# Mutating a nanobody against a Methylobacterium XRE-family regulator

The target was a Methylobacterium transcriptional regulator containing an XRE-family HTH domain.

Target sequence: MMTVTKPKLATDADRAIGSRIAAIRAAQGLSQTTLGHAIGVSFQQVQKYEKGRNRVGASRLQMIADLLKVPVETFFADKVPADGSAAPVQTYFDDPAIMELVAAFRSIPDQTTRSGILSIVKAAAALRNASTES

Starting nanobody, numbered sequentially along the chain: QVQLVETGGGLVQPGGSLRLSCTASGFTGYSSADTWYRQAPGKQRELVAVIFRRDGETNYTDSVRGRFTISRDNTKNMVYLQMNSLKPEDTAVYYCNVGLPGSWGQGTQVTVSS

Binding was never measured, and every structure and outcome here is a computational prediction.

## Step 1: Y30S/P101L

The nanobody's Y30, in CDR1, had no consistent target contact, while P101, in CDR3, rested against target Q28 and K69. Carrying Y30S/P101L, the modelled complex appeared far less stable than with the starting design, which remained the current lead. The variant could not be placed reliably on the target. Losing proline's rigidity may have loosened CDR3, although the two mutations were not separated.

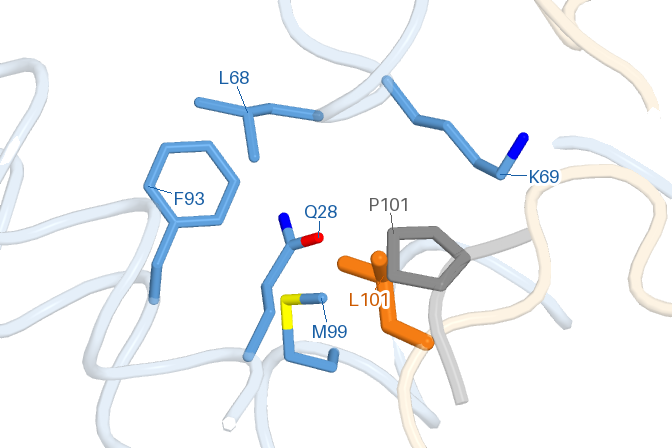
P101L near target Q28, L68 and K69, with the old side chain in gray, the new one in orange and target residues in blue. Dashes in these pictures mark polar contacts in a single prediction; the text counts only contacts that most of the models share.

## Step 2: V50L/N59Y

In CDR2, V50 and N59 both touched target A38, and N59 also hydrogen-bonded to its backbone. Once V50L/N59Y was in the sequence, predicted affinity was much lower, and the pair was dropped. No dependable binding mode emerged. Alanine lets a partner approach closely, so larger side chains may have crowded this spot or broken the hydrogen bond.

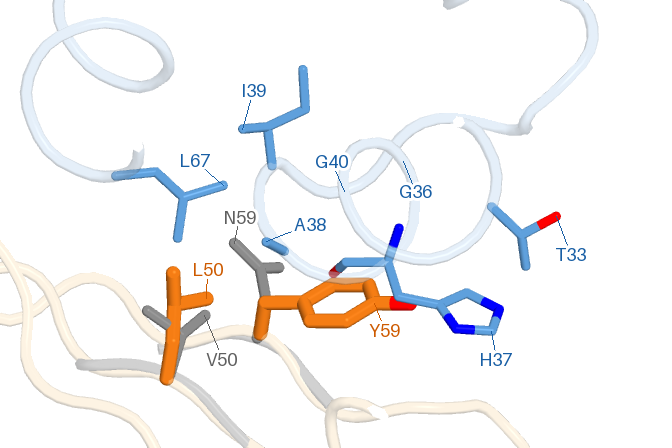
V50L/N59Y beside target H37, A38 and I39.

## Step 3: Y30R/L100Y

Y30 lacked a regular partner on the target, and L100, in CDR3, only grazed target K69. When Y30R/L100Y was applied, contact with the target was predicted to strengthen, and the variant became the current lead. R30 still had no regular partner and Y100 still only brushed K69, so the contacts did not explain the gain.

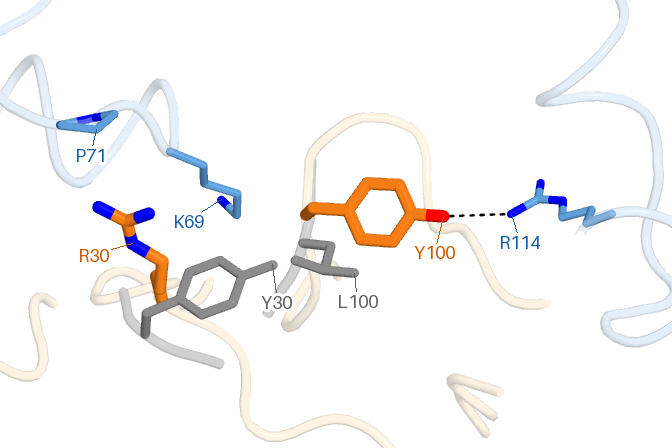
Y30R/L100Y with target K69, P71 and R114.

## Step 4: F52Y/P101L

In the current lead, F52 of CDR2 lay against target M63 and D66, and P101 against target Q28 and K69. As a result of F52Y/P101L, much of the predicted affinity was lost, and neither mutation was kept. The model gave no trustworthy arrangement of the complex. P101L had now appeared in two large losses, which cast suspicion on it without isolating it.

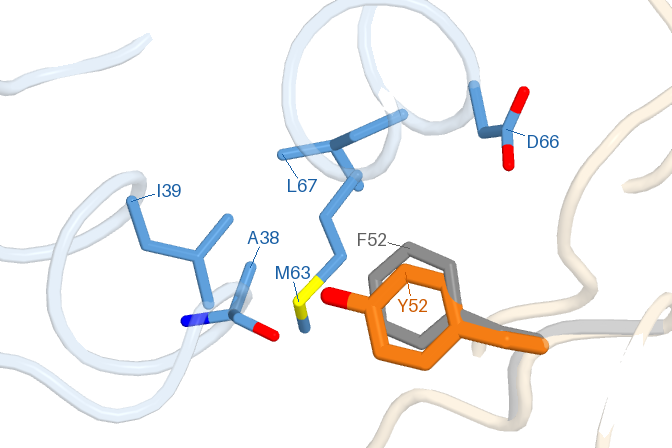
F52Y among target A38, M63, D66 and L67.

## Step 5: A33S/F52W

A33, in CDR1, lightly touched target D66, L67 and K69, while F52 leaned on target M63 and D66. The likely effect of A33S/F52W, as computed, was much weaker binding, so the current lead stood. The new contacts could not be assigned. Tryptophan's double ring may have been too bulky beside the target helix, or serine too polar next to target L67.

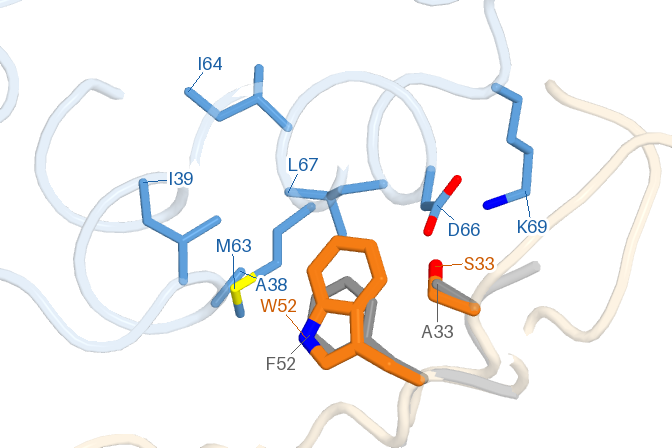
A33S/F52W near target M63, D66, L67 and K69.

## Step 6: S31Y/F52Y

S31, in CDR1, made glancing contact with target K69, and F52 sat against target M63 and D66. With S31Y/F52Y, the predicted complex appeared far less stable than the current lead, and the variant was set aside. Its position on the target was uncertain. An aromatic ring may have fitted poorly in place of the small S31, but the share of each mutation was unknown.

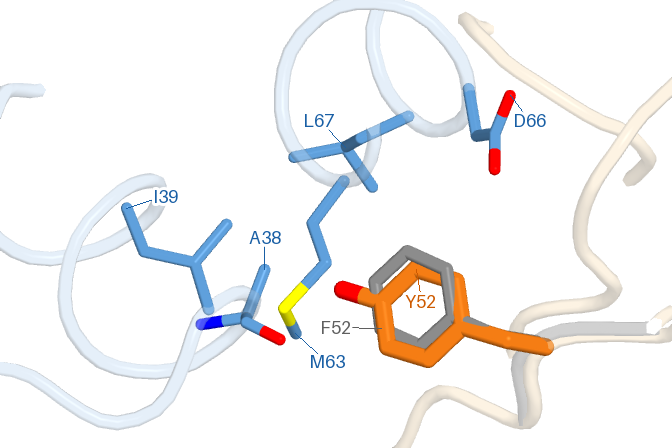
F52Y with target I39, M63, D66 and L67.

## Step 7: S32T/G99L

S32, in CDR1, contacted target D66, and G99, in CDR3, just reached target K69. Once S32T/G99L was introduced, computed affinity fell sharply, and both mutations were discarded. No convincing complex formed in the model. Glycine allows tight turns and close approaches that leucine does not, so CDR3 may have been distorted; threonine's extra methyl group could also have crowded the target.

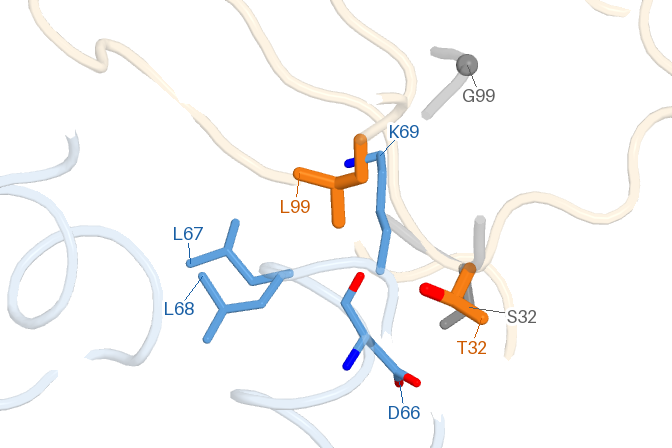
S32T/G99L alongside target D66, L67, L68 and K69.

## Step 8: A33L/F52Y

The nanobody's A33 skimmed target D66, L67 and K69, and its F52 met target M63 and D66. When A33L/F52Y was applied, contact with the target was expected to weaken greatly, leaving the current lead in place. The geometry was too uncertain to read. One possibility was that leucine needed more room than position 33 offered at the end of the target helix.

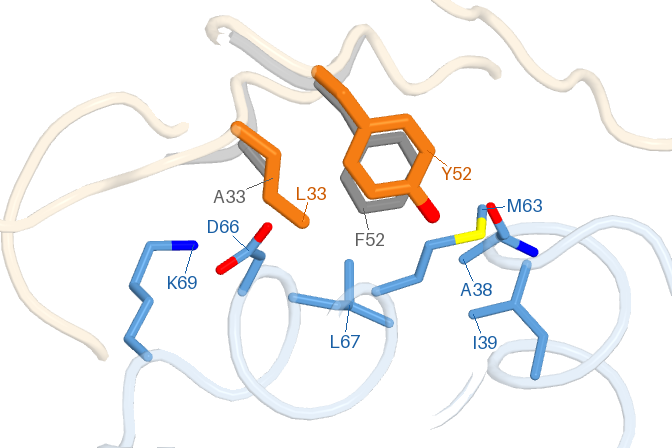
A33L/F52Y facing target M63, D66, L67 and K69.

## Step 9: S32T/R54F

S32 rested on target D66, while R54, in CDR2, formed a salt bridge with that aspartate and lay along target Q62. As a result of S32T/R54F, a great deal of modelled affinity was lost, and the pair was rejected.

F54 still touched Q62, but the salt bridge was gone and T32 only grazed D66. Elsewhere, framework T61 lost its hydrogen bond to target H37. A neutral ring cannot pair with a carboxylate as arginine does, which plausibly contributed, though S32T may have shared the cost.

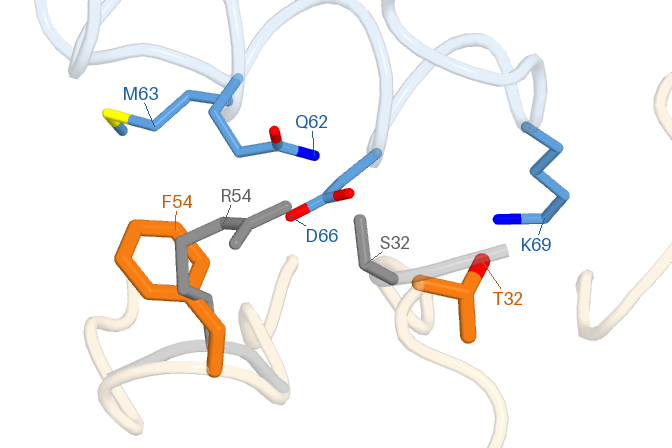
S32T/R54F beside target Q62, M63 and D66.

## Step 10: V50G/F52Y

Within CDR2, V50 covered target A38 and F52 adjoined target M63 and D66. The predicted effect of V50G/F52Y was that binding became much weaker, so the current lead was retained. The model found no reliable placement. Removing valine's side chain may have left a gap over A38 and made the nanobody's strand more flexible.

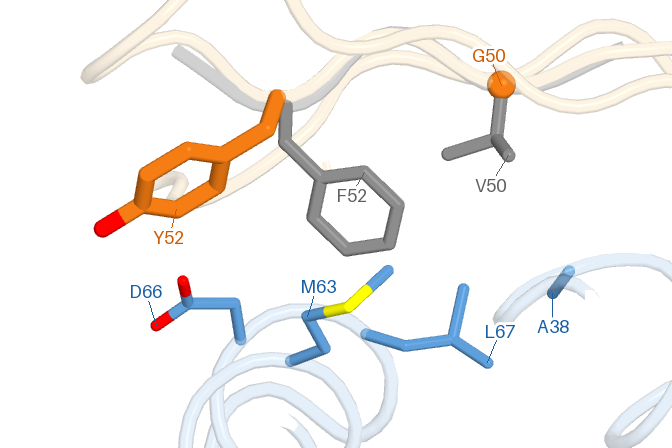
V50G/F52Y near target A38, M63, D66 and L67.

## Step 11: S31D/P101I

The nanobody's S31 brushed target K69, and its P101 fitted against target Q28 and K69. Carrying S31D/P101I, the computed complex appeared much less stable than the current lead and was not pursued. Its structure was too doubtful to show whether the new aspartate paired with the lysine. Isoleucine had fared like leucine at position 101, suggesting that hydrophobicity alone might not replace proline's shape.

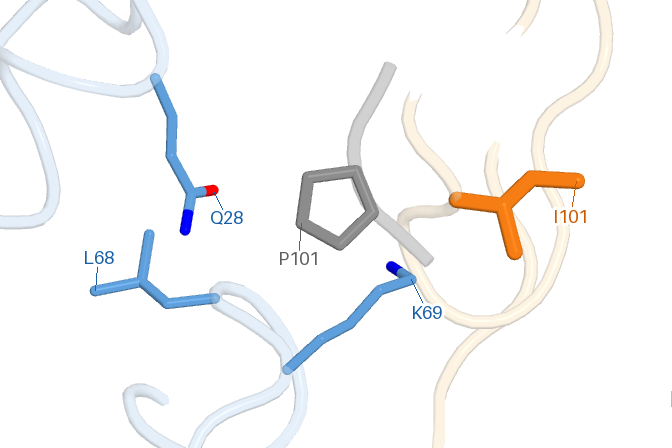
P101I next to target Q28, L68 and K69.

## Step 12: R54K/N59D

R54 touched target Q62 and paired with target D66, while N59 hydrogen-bonded to the backbone of target A38. Once R54K/N59D was in place, expected affinity was far lower, and the current lead was unchanged.

No clear interface was obtained, although both mutations were conservative. Lysine keeps the charge but lacks arginine's reach and forked hydrogen-bonding group, and aspartate cannot donate a hydrogen bond as asparagine does. Either difference could have mattered.

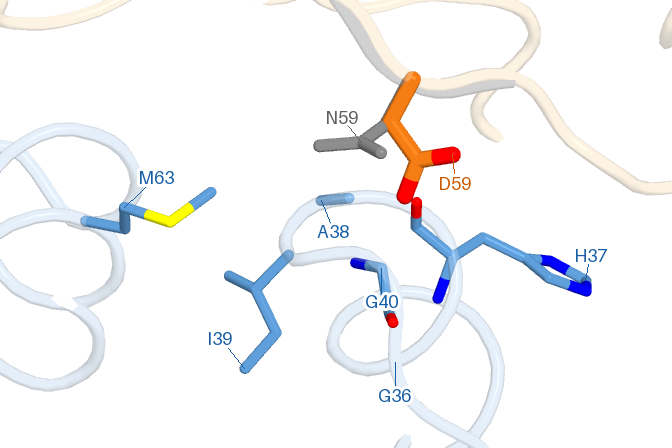
N59D near target H37, A38, I39 and G40.

## Step 13: R30T/R54V

R30 had no persistent target contact, whereas R54 engaged target Q62 and D66. When R30T/R54V was applied, the hold on the target was predicted to weaken severely, so both arginines stayed. The variant had no well-defined position. A short, uncharged valine could not have maintained the salt bridge, a likely cost consistent with step 9.

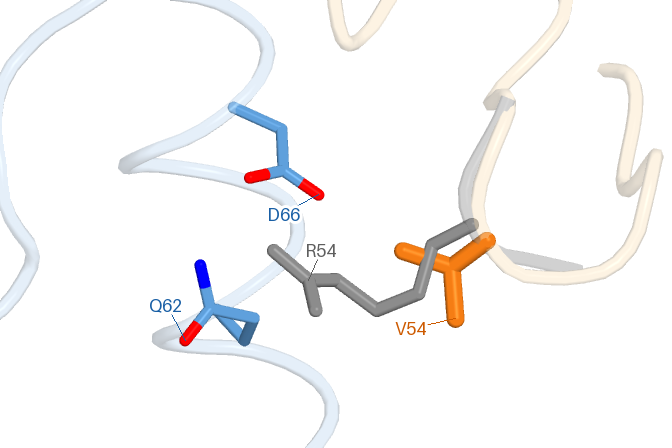
R54V opposite target Q62 and D66.

## Step 14: F52Y/E57I

F52 lay against target M63 and D66, and E57, also in CDR2, touched the same methionine. As a result of F52Y/E57I, predicted affinity was gained, and this variant became the current lead.

Y52 kept the earlier contacts, reached target L67 and hydrogen-bonded to the backbone of target A38. I57 sat against M63, where a hydrophobic side chain plausibly suited better than a charged one. F52Y had accompanied large losses in steps 4, 6, 8 and 10, so either its partners caused those losses or tyrosine needed I57 beside it. Neither mutation was tested alone.

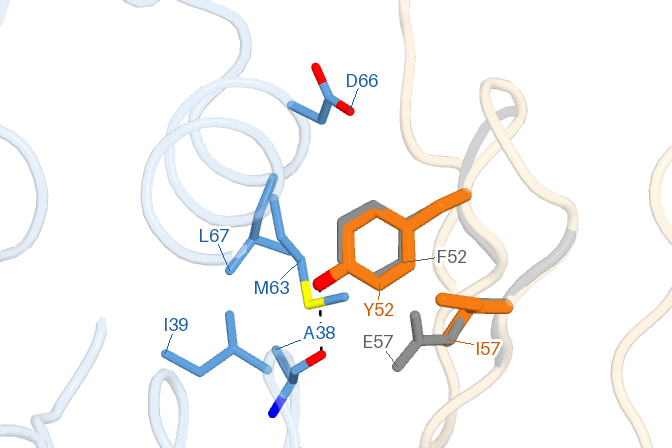
F52Y/E57I with target A38, M63, D66 and L67.

## Step 15: A33L/N59W

In the current lead, the backbone of A33 hydrogen-bonded to target K69, and N59 bonded to the backbone of target A38. The expected effect of A33L/N59W was far weaker binding, and the pair was dropped. The new contacts could not be determined. Every enlargement tried at either position had now accompanied a large loss, hinting at limited room.

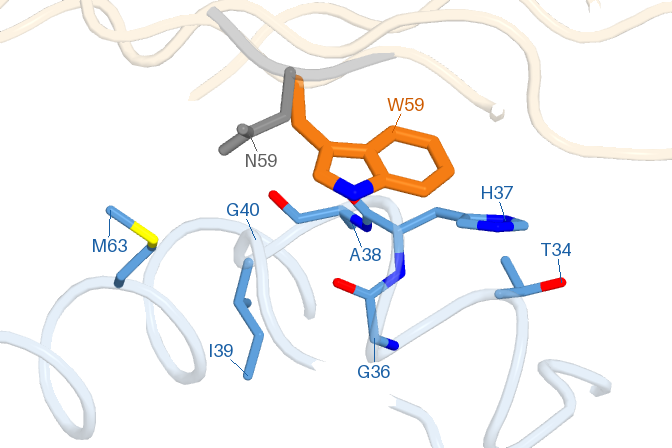
N59W beside target T34, H37, A38 and G40.

## Step 16: Y100F/P101G

In CDR3, Y100 made faint contact with target K69, and P101 rested on target Q28 and K69. With Y100F/P101G, the modelled complex appeared far less stable than the current lead, which was kept. No credible binding mode was found. Glycine would remove both proline's contact surface and its backbone restraint, a plausible cause, although loss of the tyrosine hydroxyl could not be excluded.

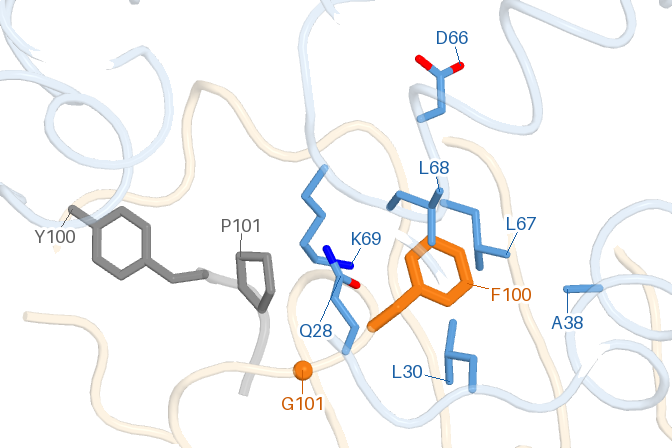
Y100F/P101G near target Q28, L30, L67 and K69.

## Step 17: G29S/S32A

In CDR1, G29 had no lasting target contact, while S32 touched target D66 and hydrogen-bonded to its backbone. Once G29S/S32A was in the sequence, predicted affinity was lower, though less drastically than in the earlier losses, and the variant was set aside.

The nanobody shifted on the target. A32 lost the hydrogen bond and only skimmed target D66 and K69, and S29 gained no steady partner. The missing serine hydroxyl offered one explanation, and altered loop flexibility at position 29 another.

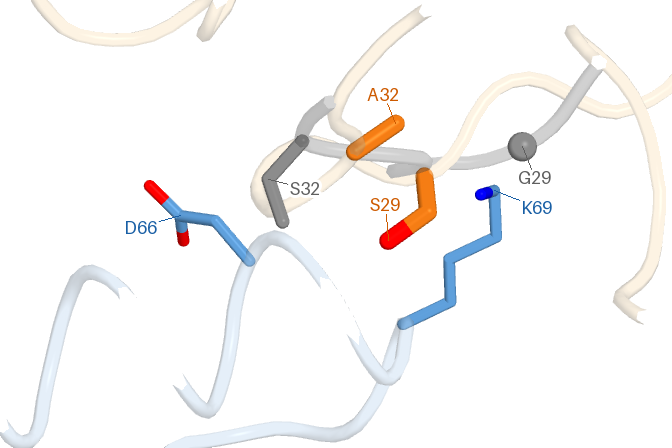
G29S/S32A with target D66 and K69.

## Step 18: Y52F/Y100S

Y52 hydrogen-bonded to the backbone of target A38 and contacted target M63, D66 and L67, while Y100 grazed target K69. When Y52F/Y100S was applied, contact with the target was computed to weaken greatly, and both tyrosines were retained.

F52 touched the same residues without the hydrogen bond, and S100 still brushed K69. The nanobody moved, so that I57 no longer lay against target M63, nor T61 against target H37. This suggested that the Y52 hydroxyl helped to position CDR2, although Y100S may also have contributed.

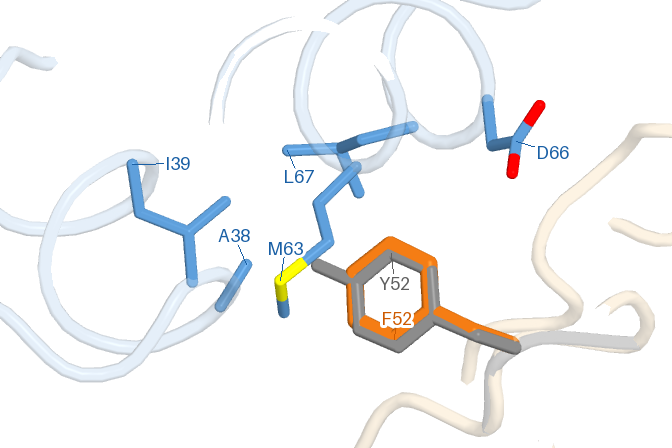
Y52F among target A38, M63, D66 and L67.

## The best design and what the target wants

The best design came from step 14 and carried Y30R/F52Y/E57I/L100Y. It was predicted to bind far better than the starting nanobody, with moderate confidence in the modelled interface.

Final sequence: QVQLVETGGGLVQPGGSLRLSCTASGFTGRSSADTWYRQAPGKQRELVAVIYRRDGITNYTDSVRGRFTISRDNTKNMVYLQMNSLKPEDTAVYYCNVGYPGSWGQGTQVTVSS

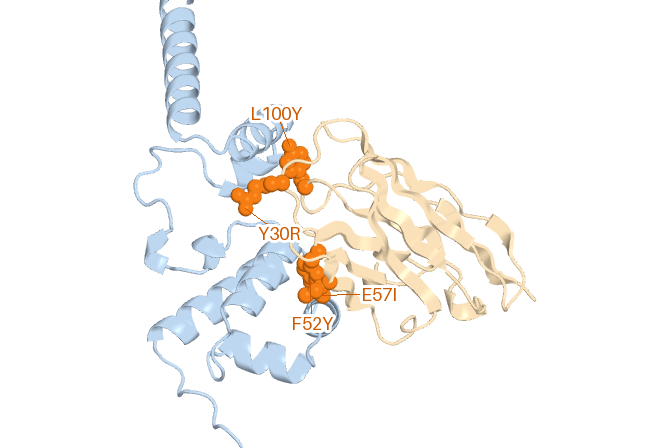
The whole final complex, with the target in pale blue, the nanobody in pale orange and the Y30R/F52Y/E57I/L100Y side chains as orange spheres.

The predictions favored a CDR2 that combined hydrophobic contact with well-placed polar groups. This meant tyrosine at 52 and isoleucine at 57 against target M63, compact valine at 50 over target A38, and hydrogen bonds from Y52 and N59 to that alanine's backbone. Arginine at 54 supplied the salt bridge to target D66.

In CDR1, the models favored small residues, with S32 bonding to the backbone of target D66 and the A33 backbone to target K69. In CDR3, N97 also bonded to that lysine, and proline was preferred at 101 against target Q28 and K69. R30 and Y100 were favored as a pair, for reasons the contacts did not reveal. The framework contacts were never varied: Y37 met target L30, L47 met target T34, H37 and A38, and T61 and D62 hydrogen-bonded to target H37.

The predictions argued against adding bulk at nanobody positions 33, 59 or 99, and against replacing S32, V50, R54 or P101, even with similar residues. Because mutations always came in pairs, these preferences remain inferences, and F52Y showed that a mutation present in several losing pairs could still belong in the best design.